User: This site on a LysR family transcriptional regulator from Roseovarius mixes nonpolar side chains, charged groups and loop backbone. How can a helical minibinder cover such a surface while satisfying the polar groups it takes away from water?

Target: MSRPDLPPLTWLRAYEAAARHLSFTLAAKELNLTQSAISQHVRSLETWLGHDLFLRRTRALSLTEAGANYLPVVREAFQLLAGGTRALVGGDRGHRLRLNCNMSFAAYWLAPRMGRLRDALPWLQLHVMTATWGPQMEPGNTDFEIWFLRPEEMSADAELLFTESLSPVCAPGFAGDAPDWLRDPLMDCAGVLSGWHSWAEAAGRPLAPGQRVELMSTYVISLSAALNGQGLAMGQGFMTRALQATSALMEPWPDQRLPLSEVYFMIPPPRHAETPASRAFADWLRAEVAAETQTA

Starting binder: DPERLNRLFYEIKEMFFQIRRKYFELRRRRRERGDDDEDDEEDAEIKREIQNMKRELNRLFQEYQELQQRMMQ

Predicted starting complex, target first:
């Protein structure tokens, strides 16, 4: 099997740095080379390719059309090599994964499965970060992400995990086993557009004008209150299923589930930042979601 | 005022959703530029918008809580 013809990587690196800075001097500083070495590497690359990549004007450096078109390919290739090198050399970095995800997913889907995750991937060092609002942009790192958004707002790199529905839940025995959403205390989550008003409308008994609804930022708070007999909360199936199986919660109106427009999806790191940890975790997620669907 | 309470309820939910959209906009912009790039002027403006929206959300929550308490009396 023949190897593809490539120009020397030192020439490509000089070109990429010079293109990013639009300056041979700044590229030289970054790469710890002389300006003349950068210039020589770029000229050698241009000769090898048979195309000029830069326009060298008085007091200005800019890219030719060829230089602008070639740059994305070179940049992606170096990002892929850098990612693979970090995974290989860094050992423990290839075993580490930062997960940035929705708090309710972490609390109610991932946490109950931590034992199975440890059994399947005993070498994985998972660091879970949660946020209420959305991705916290950390410089220099590409996290594995799991979020809850409407499909039309998903990026092209997102992969569907599962869909969900809303249904009220409460503690067993709440309101003497006769809960009534037009009478009893209601708790809702601000992070989901649908809630008590839309659920009650769909159920055919809308809330009264000005009916009190306690509004909380996360399901963790509202479901904890419902577990303690403080009222009716909205839940999603994955959040409440285990608690219903142990009779810690009940679903008073199981035939009145309201499908959500938002979905749960993952965004693995892009291919150039992919690691053994990120691939294994994505595969584990896919298998766990598939297994849950098959047992339903 | 029952109608005002309901409007505040939905306004809070809509503001929460819009803040989330702004965070995903920043994420999309960073992924398109590459991980090593610094924020540009537009990113800085979006971040300022997020902080302003968070302040407004806190005000809406306070107003909602106060109105609920008055309606309980």
């Amino acid at each position: 099997m023949s190897r593809p013809d490539l120009p020397p990587l030192t020439w490509l690196r000089a070109y990429e740095a010079a293109a990013r800075h639009l300056s041979f001097t700044l590229a030289a500083k970054e790469l710890n080379l002389t300006q003349s070495a950068i210039s020589q590497h770029v000229r050698s690359l241009e000769t090898w390719l048979g195309h000029d990549l830069f326009l060298r004007r008085t007091r200005a450096l800019s890219l030719t059309e060829a230089g602008a078109n070639y740059l994305p390919v070179v940049r992606e290739a170096f990002q892929l090599l850098a990612g693979g090198t970090r995974a290989l050399v860094g050992g423990d970095r290839g075993h580490r994964l930062r997960l940035n995800c929705n708090m309710s997913f972490a609390a109610y889907w991932l946490a109950p499965r931590m034992g199975r995750l440890r059994d399947a991937l005993p070498w994985l060092q998972l660091h879970v970060m949660t946020a209420t609002w959305g991705p916290q942009m950390e410089p220099g790192n590409t996290d594995f992400e799991i979020w809850f958004l409407r499909p039309e707002e998903m990026s092209a790199d997102a992969e569907l995990l599962f869909t969900e529905s809303l249904s009220p839940v409460c503690a067993p025995g709440f309101a003497g086993d006769a809960p009534d959403w037009l009478r009893d205390p209601l708790m809702d989550c601000a992070g989901v557009l649908s809630g008590w008003h839309s659920w009650a409308e769909a159920a055919g008994r809308p809330l009264a004008p000005g009916q009190r609804v306690e509004l909380m930022s996360t399901y963790v708070i509202s479901l904890s209150a419902a577990l303690n007999g403080q009222g009716l909360a909205m839940g999603q199936g994955f959040m409440t299923r285990a608690l219903q199986a142990t009779s810690a919660l009940m679903e008073p109106w199981p035939d009145q589930r309201l499908p959500l427009s938002e979905v749960y999806f993952m965004i693995p790191p892009p291919r150039h930042a992919e690691t053994p940890a990120s691939r294994a975790f994505a595969d584990w997620l896919r298998a766990e979601v598939a297994a849950e669907t098959q047992t339903a | 005022d029952p109608e005002r309470l309901n409007r505040l309820f939905y306004e809070i939910k809509e503001m929460f959703f819009q803040i989330r959209r702004k965070y995903f906009e920043l994420r999309r912009r960073r992924r398109e530029r590459g991980d090593d790039d610094e924020d540009d002027e537009e990113d800085a403006e979006i971040k300022r918008e997020i902080q302003n929206m968070k302040r407004e959300l806190n005000r809406l929550f306070q107003e909602y809580q106060e109105l609920q308490q008055r309606m309980m009396q």

Advisor: We can examine that through replacements, each step being made on and compared with the best design so far, the template. None of these binders has been made or tested; structures and outcomes alike are computed. The binder has 73 residues, so any higher residue number belongs to the target.

User: Tell me whether the F24T variant gains or loses predicted affinity.

Advisor: It loses predicted affinity, so the starting design remains the template. In the binder's first helix, F24 rests against target P135, W147 and L149. Threonine only grazes L149 and E153, and binder R31 also loses its contacts with target E145 and P270. A small polar side chain probably cannot fill this nonpolar patch.

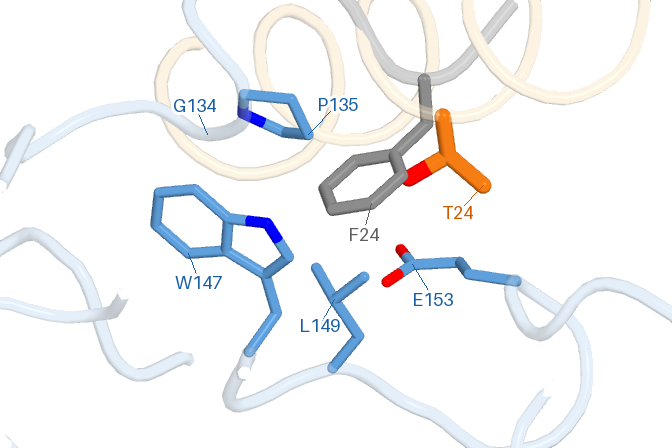
F24T, with the old side chain gray, the new one orange and target residues, including P135, W147 and L149, blue. Here and below, any dashes link polar atoms that lie close in one sampled model; the text follows the consensus of the predictions, so the two can differ.

User: Is the modelled effect of R30I on affinity positive, negative, or null?

Advisor: About null in the model, and R30 stays. This first-helix position trades target M137 for P139, which binder Y23, L26 and R27 now also reach. Some packing disappears elsewhere, so gains and losses may cancel.

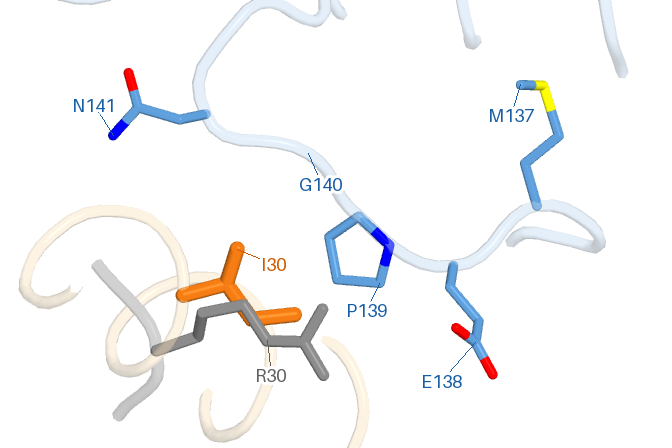
R30I beside target M137, E138 and P139.

User: Is the variant with N6D and M72H expected to bind less well than the template?

Advisor: No, better binding is expected, and both enter the template. In the first helix, N6 hardly reaches the target, whereas D6 hydrogen-bonds to the backbone of target G210. At the end of the second helix, H72 keeps methionine's contact with target R212, adds Q211 and also bonds to the G210 backbone. Securing this loop from both helices plausibly helps, though neither replacement can be credited alone.

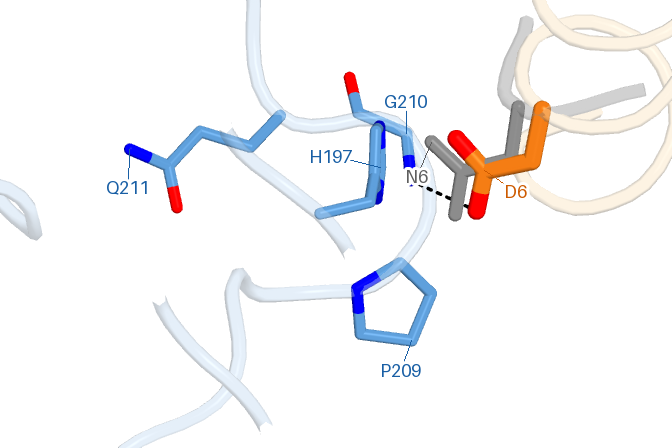
N6D beside target P209, G210 and Q211.

User: Is the variant with L5A and D35Y predicted to be the better binder?

Advisor: No, it is predicted comparable, and neither is kept. Alanine loosens the first helix's contact with target G210. In the binder's loop, tyrosine gives up aspartate's hydrogen bonds to target G140 and T142 and instead lies against T142 and P270. The new packing may offset the losses.

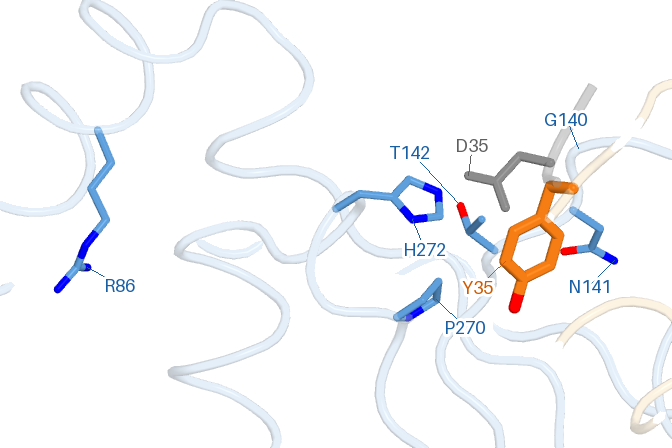
D35Y beside target G140, T142 and P270.

User: Does R33D with D35L leave predicted binding intact?

Advisor: Yes, predicted binding is essentially untouched, and the template stands. Position 33, in the first helix, has no lasting target contact with either charge. Leucine drops the hydrogen bonds from D35 to target G140 and T142 and adds nothing, suggesting that those bonds contribute little.

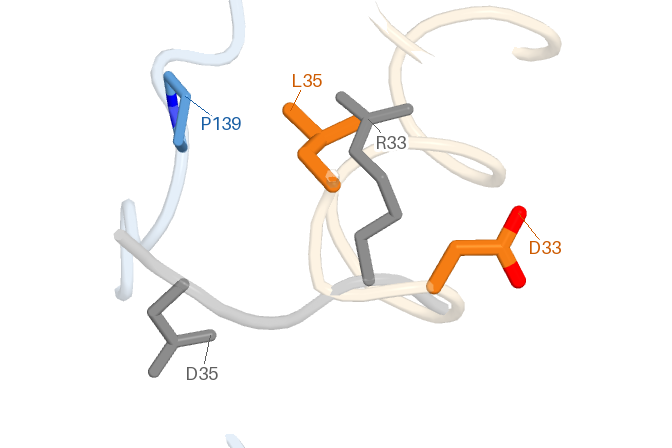
D35L and R33D with target P139, the old binder overlaid on the new pose.

User: Tell me whether I12M with K13R gains or loses computed affinity.

Advisor: It loses a great deal of computed affinity, and the pair is dropped. In the first helix, I12 sits against target L215, which methionine only brushes. K13 forms a salt bridge with target D188 and hydrogen bonds to the backbone of C189, V192 and S194. Arginine keeps these but loses contact with A190. Binder F61 and Q68 also let go of target L215 and V213, and binder R21 approaches the like-charged target R150. Arginine's broader head or the loss of isoleucine's branched shape may unseat the helices, but this step cannot separate the two.

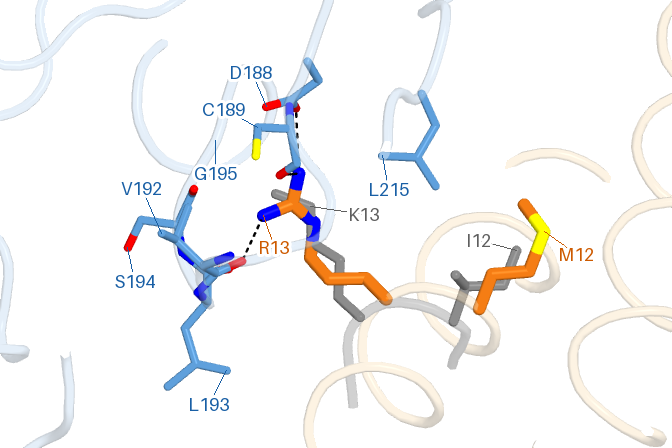
K13R and I12M with target D188, C189, V192, S194 and L215.

User: Is the predicted effect of F17R with Y23F positive, negative, or null?

Advisor: Predicted null, so neither first-helix replacement is kept. R17 retains contact with target L193 and exchanges packing against R150 and E153 for a salt bridge to E153, perhaps an even trade. F23, lacking the hydroxyl, holds target W133 but leaves P135.

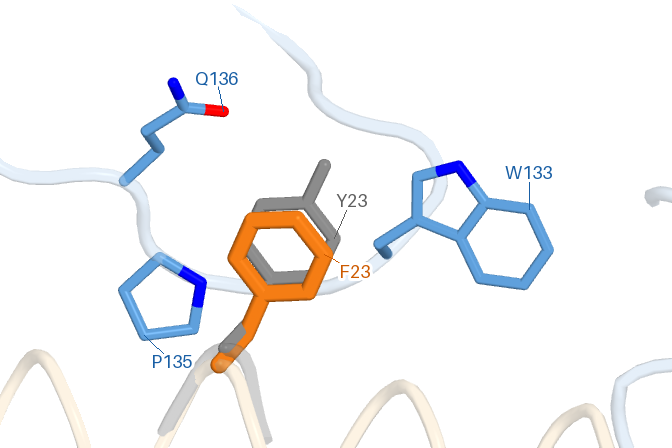
Y23F beside target W133, P135 and Q136.

User: Is weaker binding predicted for E38P?

Advisor: No, comparable binding is predicted, and E38 stays. Neither side chain engages the target steadily from this binder loop. Proline's rigidity seems tolerated, although binder D35 loses its hydrogen bond to target T142.

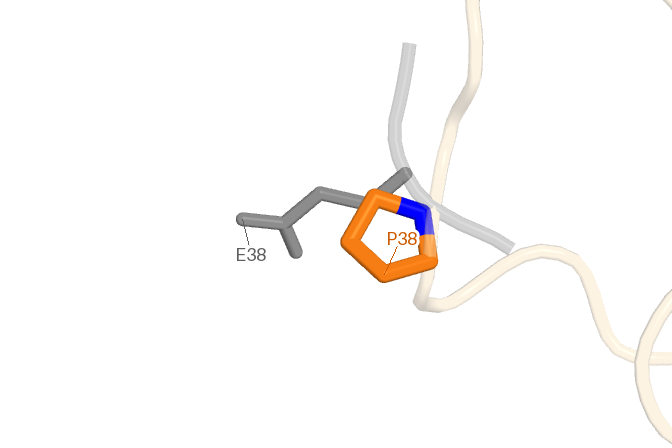
E38P, with no target residue near enough to draw.

User: Is the K54L variant predicted to be the better binder here?

Advisor: Yes, predicted better, and L54 joins the template. K54, in the second helix, leans on target W133, while leucine makes no steady target contact, so its own contacts do not explain the gain. Elsewhere, binder R20 gains packing against target W147 and a hydrogen bond to the F148 backbone, and binder F17 reaches target E262. Binder Y23, F24 and R27 leave target P135. The benefit may therefore come from the first helix settling differently.

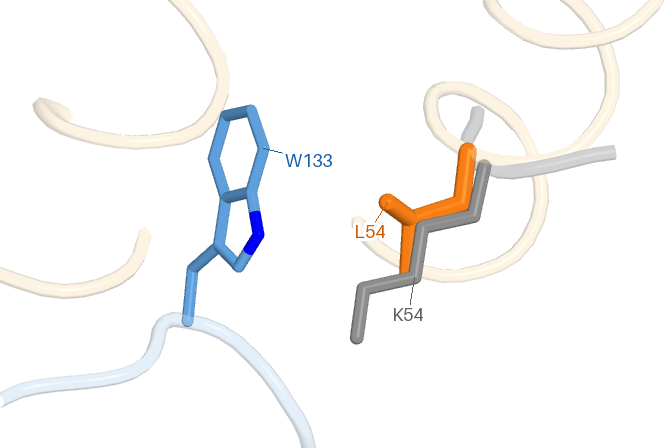
K54L with target W133.

User: Does D35W leave modelled binding intact?

Advisor: Yes, modelled binding is essentially unchanged, and D35 stays. In this template the loop aspartate only skims target N141 and T142. Tryptophan likewise skims F78, Q79 and N141, apparently finding nowhere to bury its ring.

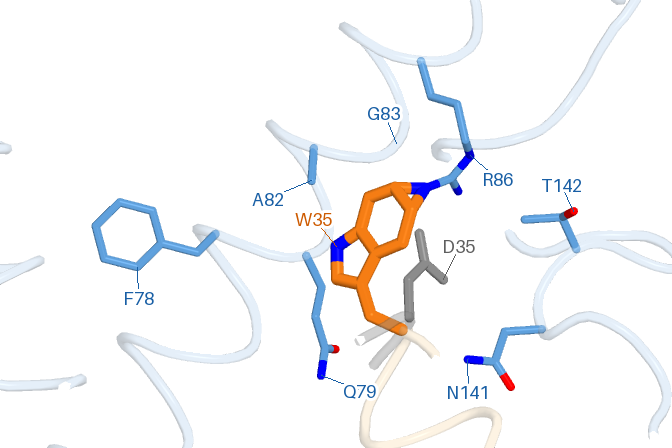
D35W with target F78, Q79, N141 and T142.

User: Tell me whether R20H is expected to gain or lose affinity.

Advisor: It is expected to lose affinity, so R20 stays. From the first helix, arginine lies along target W147, F148 and L149 and hydrogen-bonds to the backbone of F148 and G191. Histidine contacts only W133, while binder K13 and F17 lose target L193 and E262, respectively. The ring is probably too short to reach arginine's backbone partners.

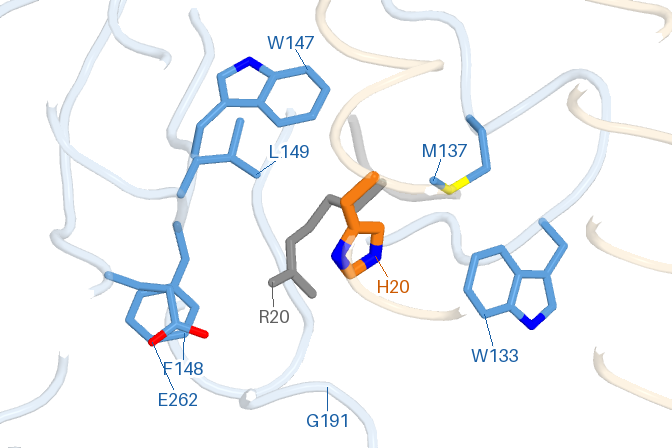
R20H among target W133, W147, F148, L149 and G191.

User: Is the computed effect of F9H with R27F positive, negative, or null?

Advisor: It computes as null, leaving the template unchanged. Both sit in the first helix. H9 keeps phenylalanine's contacts with target H197, V213 and L215, though not D188. F27 forfeits the salt bridge to target E145 and the W147 contact, but still meets E145 and I267 and adds P135. Binder R20 shifts toward target T132 and W133. Retained packing may be enough to sustain this pair.

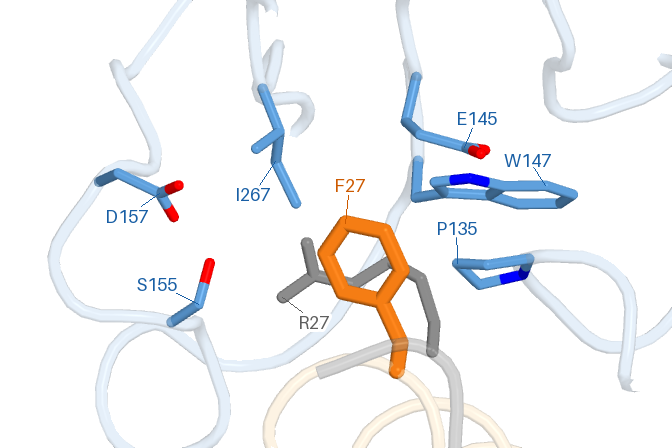
R27F among target P135, E145, W147 and I267.

User: Is the F16N variant expected to bind less well than the template?

Advisor: No, similar binding is expected, and F16 stays. This first-helix ring touches target W133, A190, G191 and S217. Asparagine keeps only A190 and G191, but binder R20 picks up W133, which may compensate.

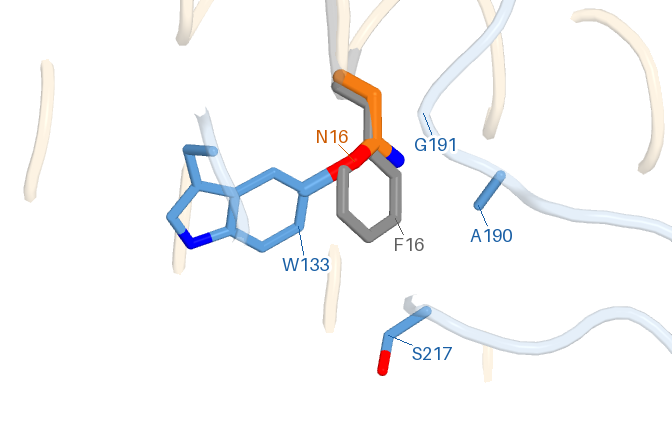
F16N with target W133, A190, G191 and S217.

User: Is F61M predicted to make a better binder?

Advisor: No, predicted comparable, so it is not adopted. From the second helix, F61 covers target A190 and L215, whereas methionine just brushes L215. That aromatic contact appears dispensable by itself.

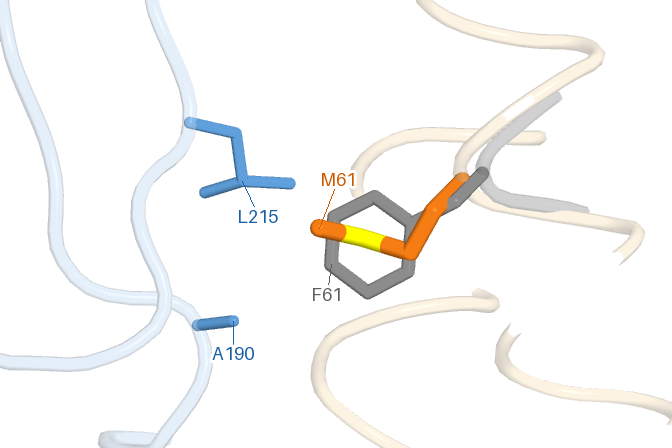
F61M beside target A190 and L215.

User: Does R30K leave expected binding intact?

Advisor: Yes, expected binding is about the same, and R30 remains. In this template arginine forms a salt bridge with target E138, while lysine only grazes P139 and N141. Since isoleucine is also tolerated, this position seems to contribute little.

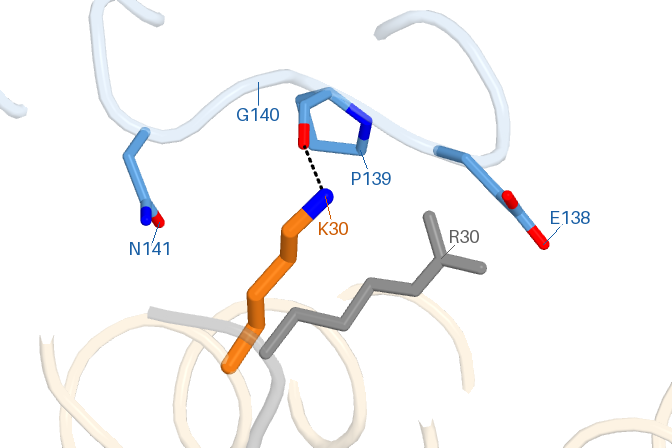
R30K beside target E138, P139 and N141.

User: Tell me whether R21K with D35L gains or loses predicted affinity.

Advisor: Neither; predicted affinity is about unchanged, and the template stands. In the first helix, lysine preserves arginine's packing and salt bridge with target E153, though it sits near the positive R150. In the loop, leucine finds target Q79. Keeping the charge pair may explain the tolerance.

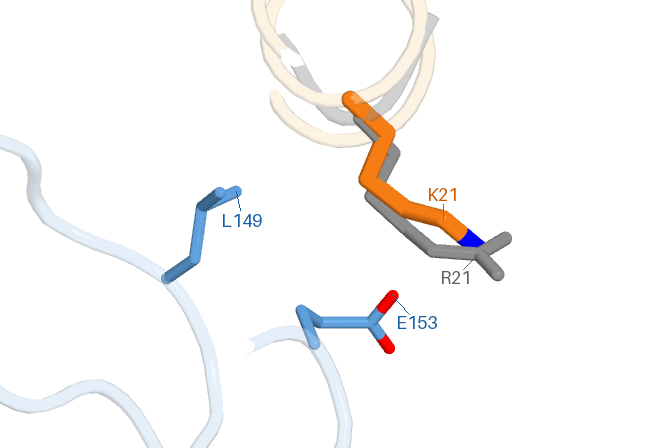
R21K beside target L149 and E153.

User: Is the modelled effect of R31Q on affinity positive, negative, or null?

Advisor: Negative in the model, so R31 stays. Late in the first helix, arginine forms salt bridges with target E145 and D157 and hydrogen bonds to the backbone of N141, D143 and P268. Glutamine retains only packing against P270, and binder R30 loses its bridge to target E138. A shorter, neutral side chain apparently cannot tie this acidic patch together.

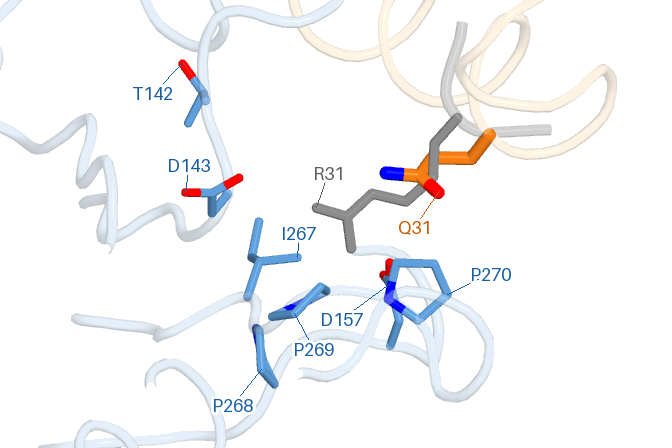
R31Q among target D143, D157, P268 and P270.

User: Which design comes out best overall?

Advisor: The one carrying N6D, K54L and M72H. It is predicted to bind far better than the start, with a confidently modelled interface.

Final binder: DPERLDRLFYEIKEMFFQIRRKYFELRRRRRERGDDDEDDEEDAEIKREIQNMLRELNRLFQEYQELQQRMHQ

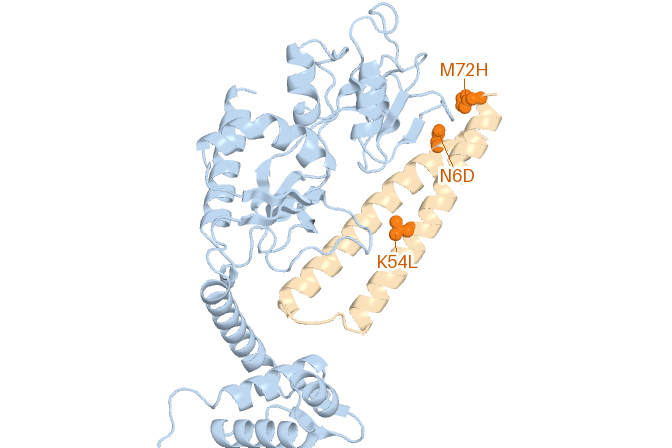
The final complex, with the target pale blue, the binder pale orange and side chains that differ from the start as orange spheres.

User: What does this target want from a binder?

Advisor: The predictions favor a first helix with a large nonpolar ring at 24 against target W147 and L149, arginine at 20 reaching the backbone of target F148 and G191, and arginine at 31 engaging target E145 and D157. They also favor keeping I12 by target L215 together with K13 by target D188, pairing D6 and H72 as hydrogen-bonding partners for target G210, and placing leucine at 54, whose benefit seems indirect.

Binder positions 16, 30, 35, 38 and 61 tolerate the replacements tried, as do 5, 9, 17, 21, 23, 27 and 33 within their pairs. The predictions argue against combining I12M with K13R, and against shorter side chains that sacrifice reach at 20, nonpolar bulk at 24 or positive charge at 31.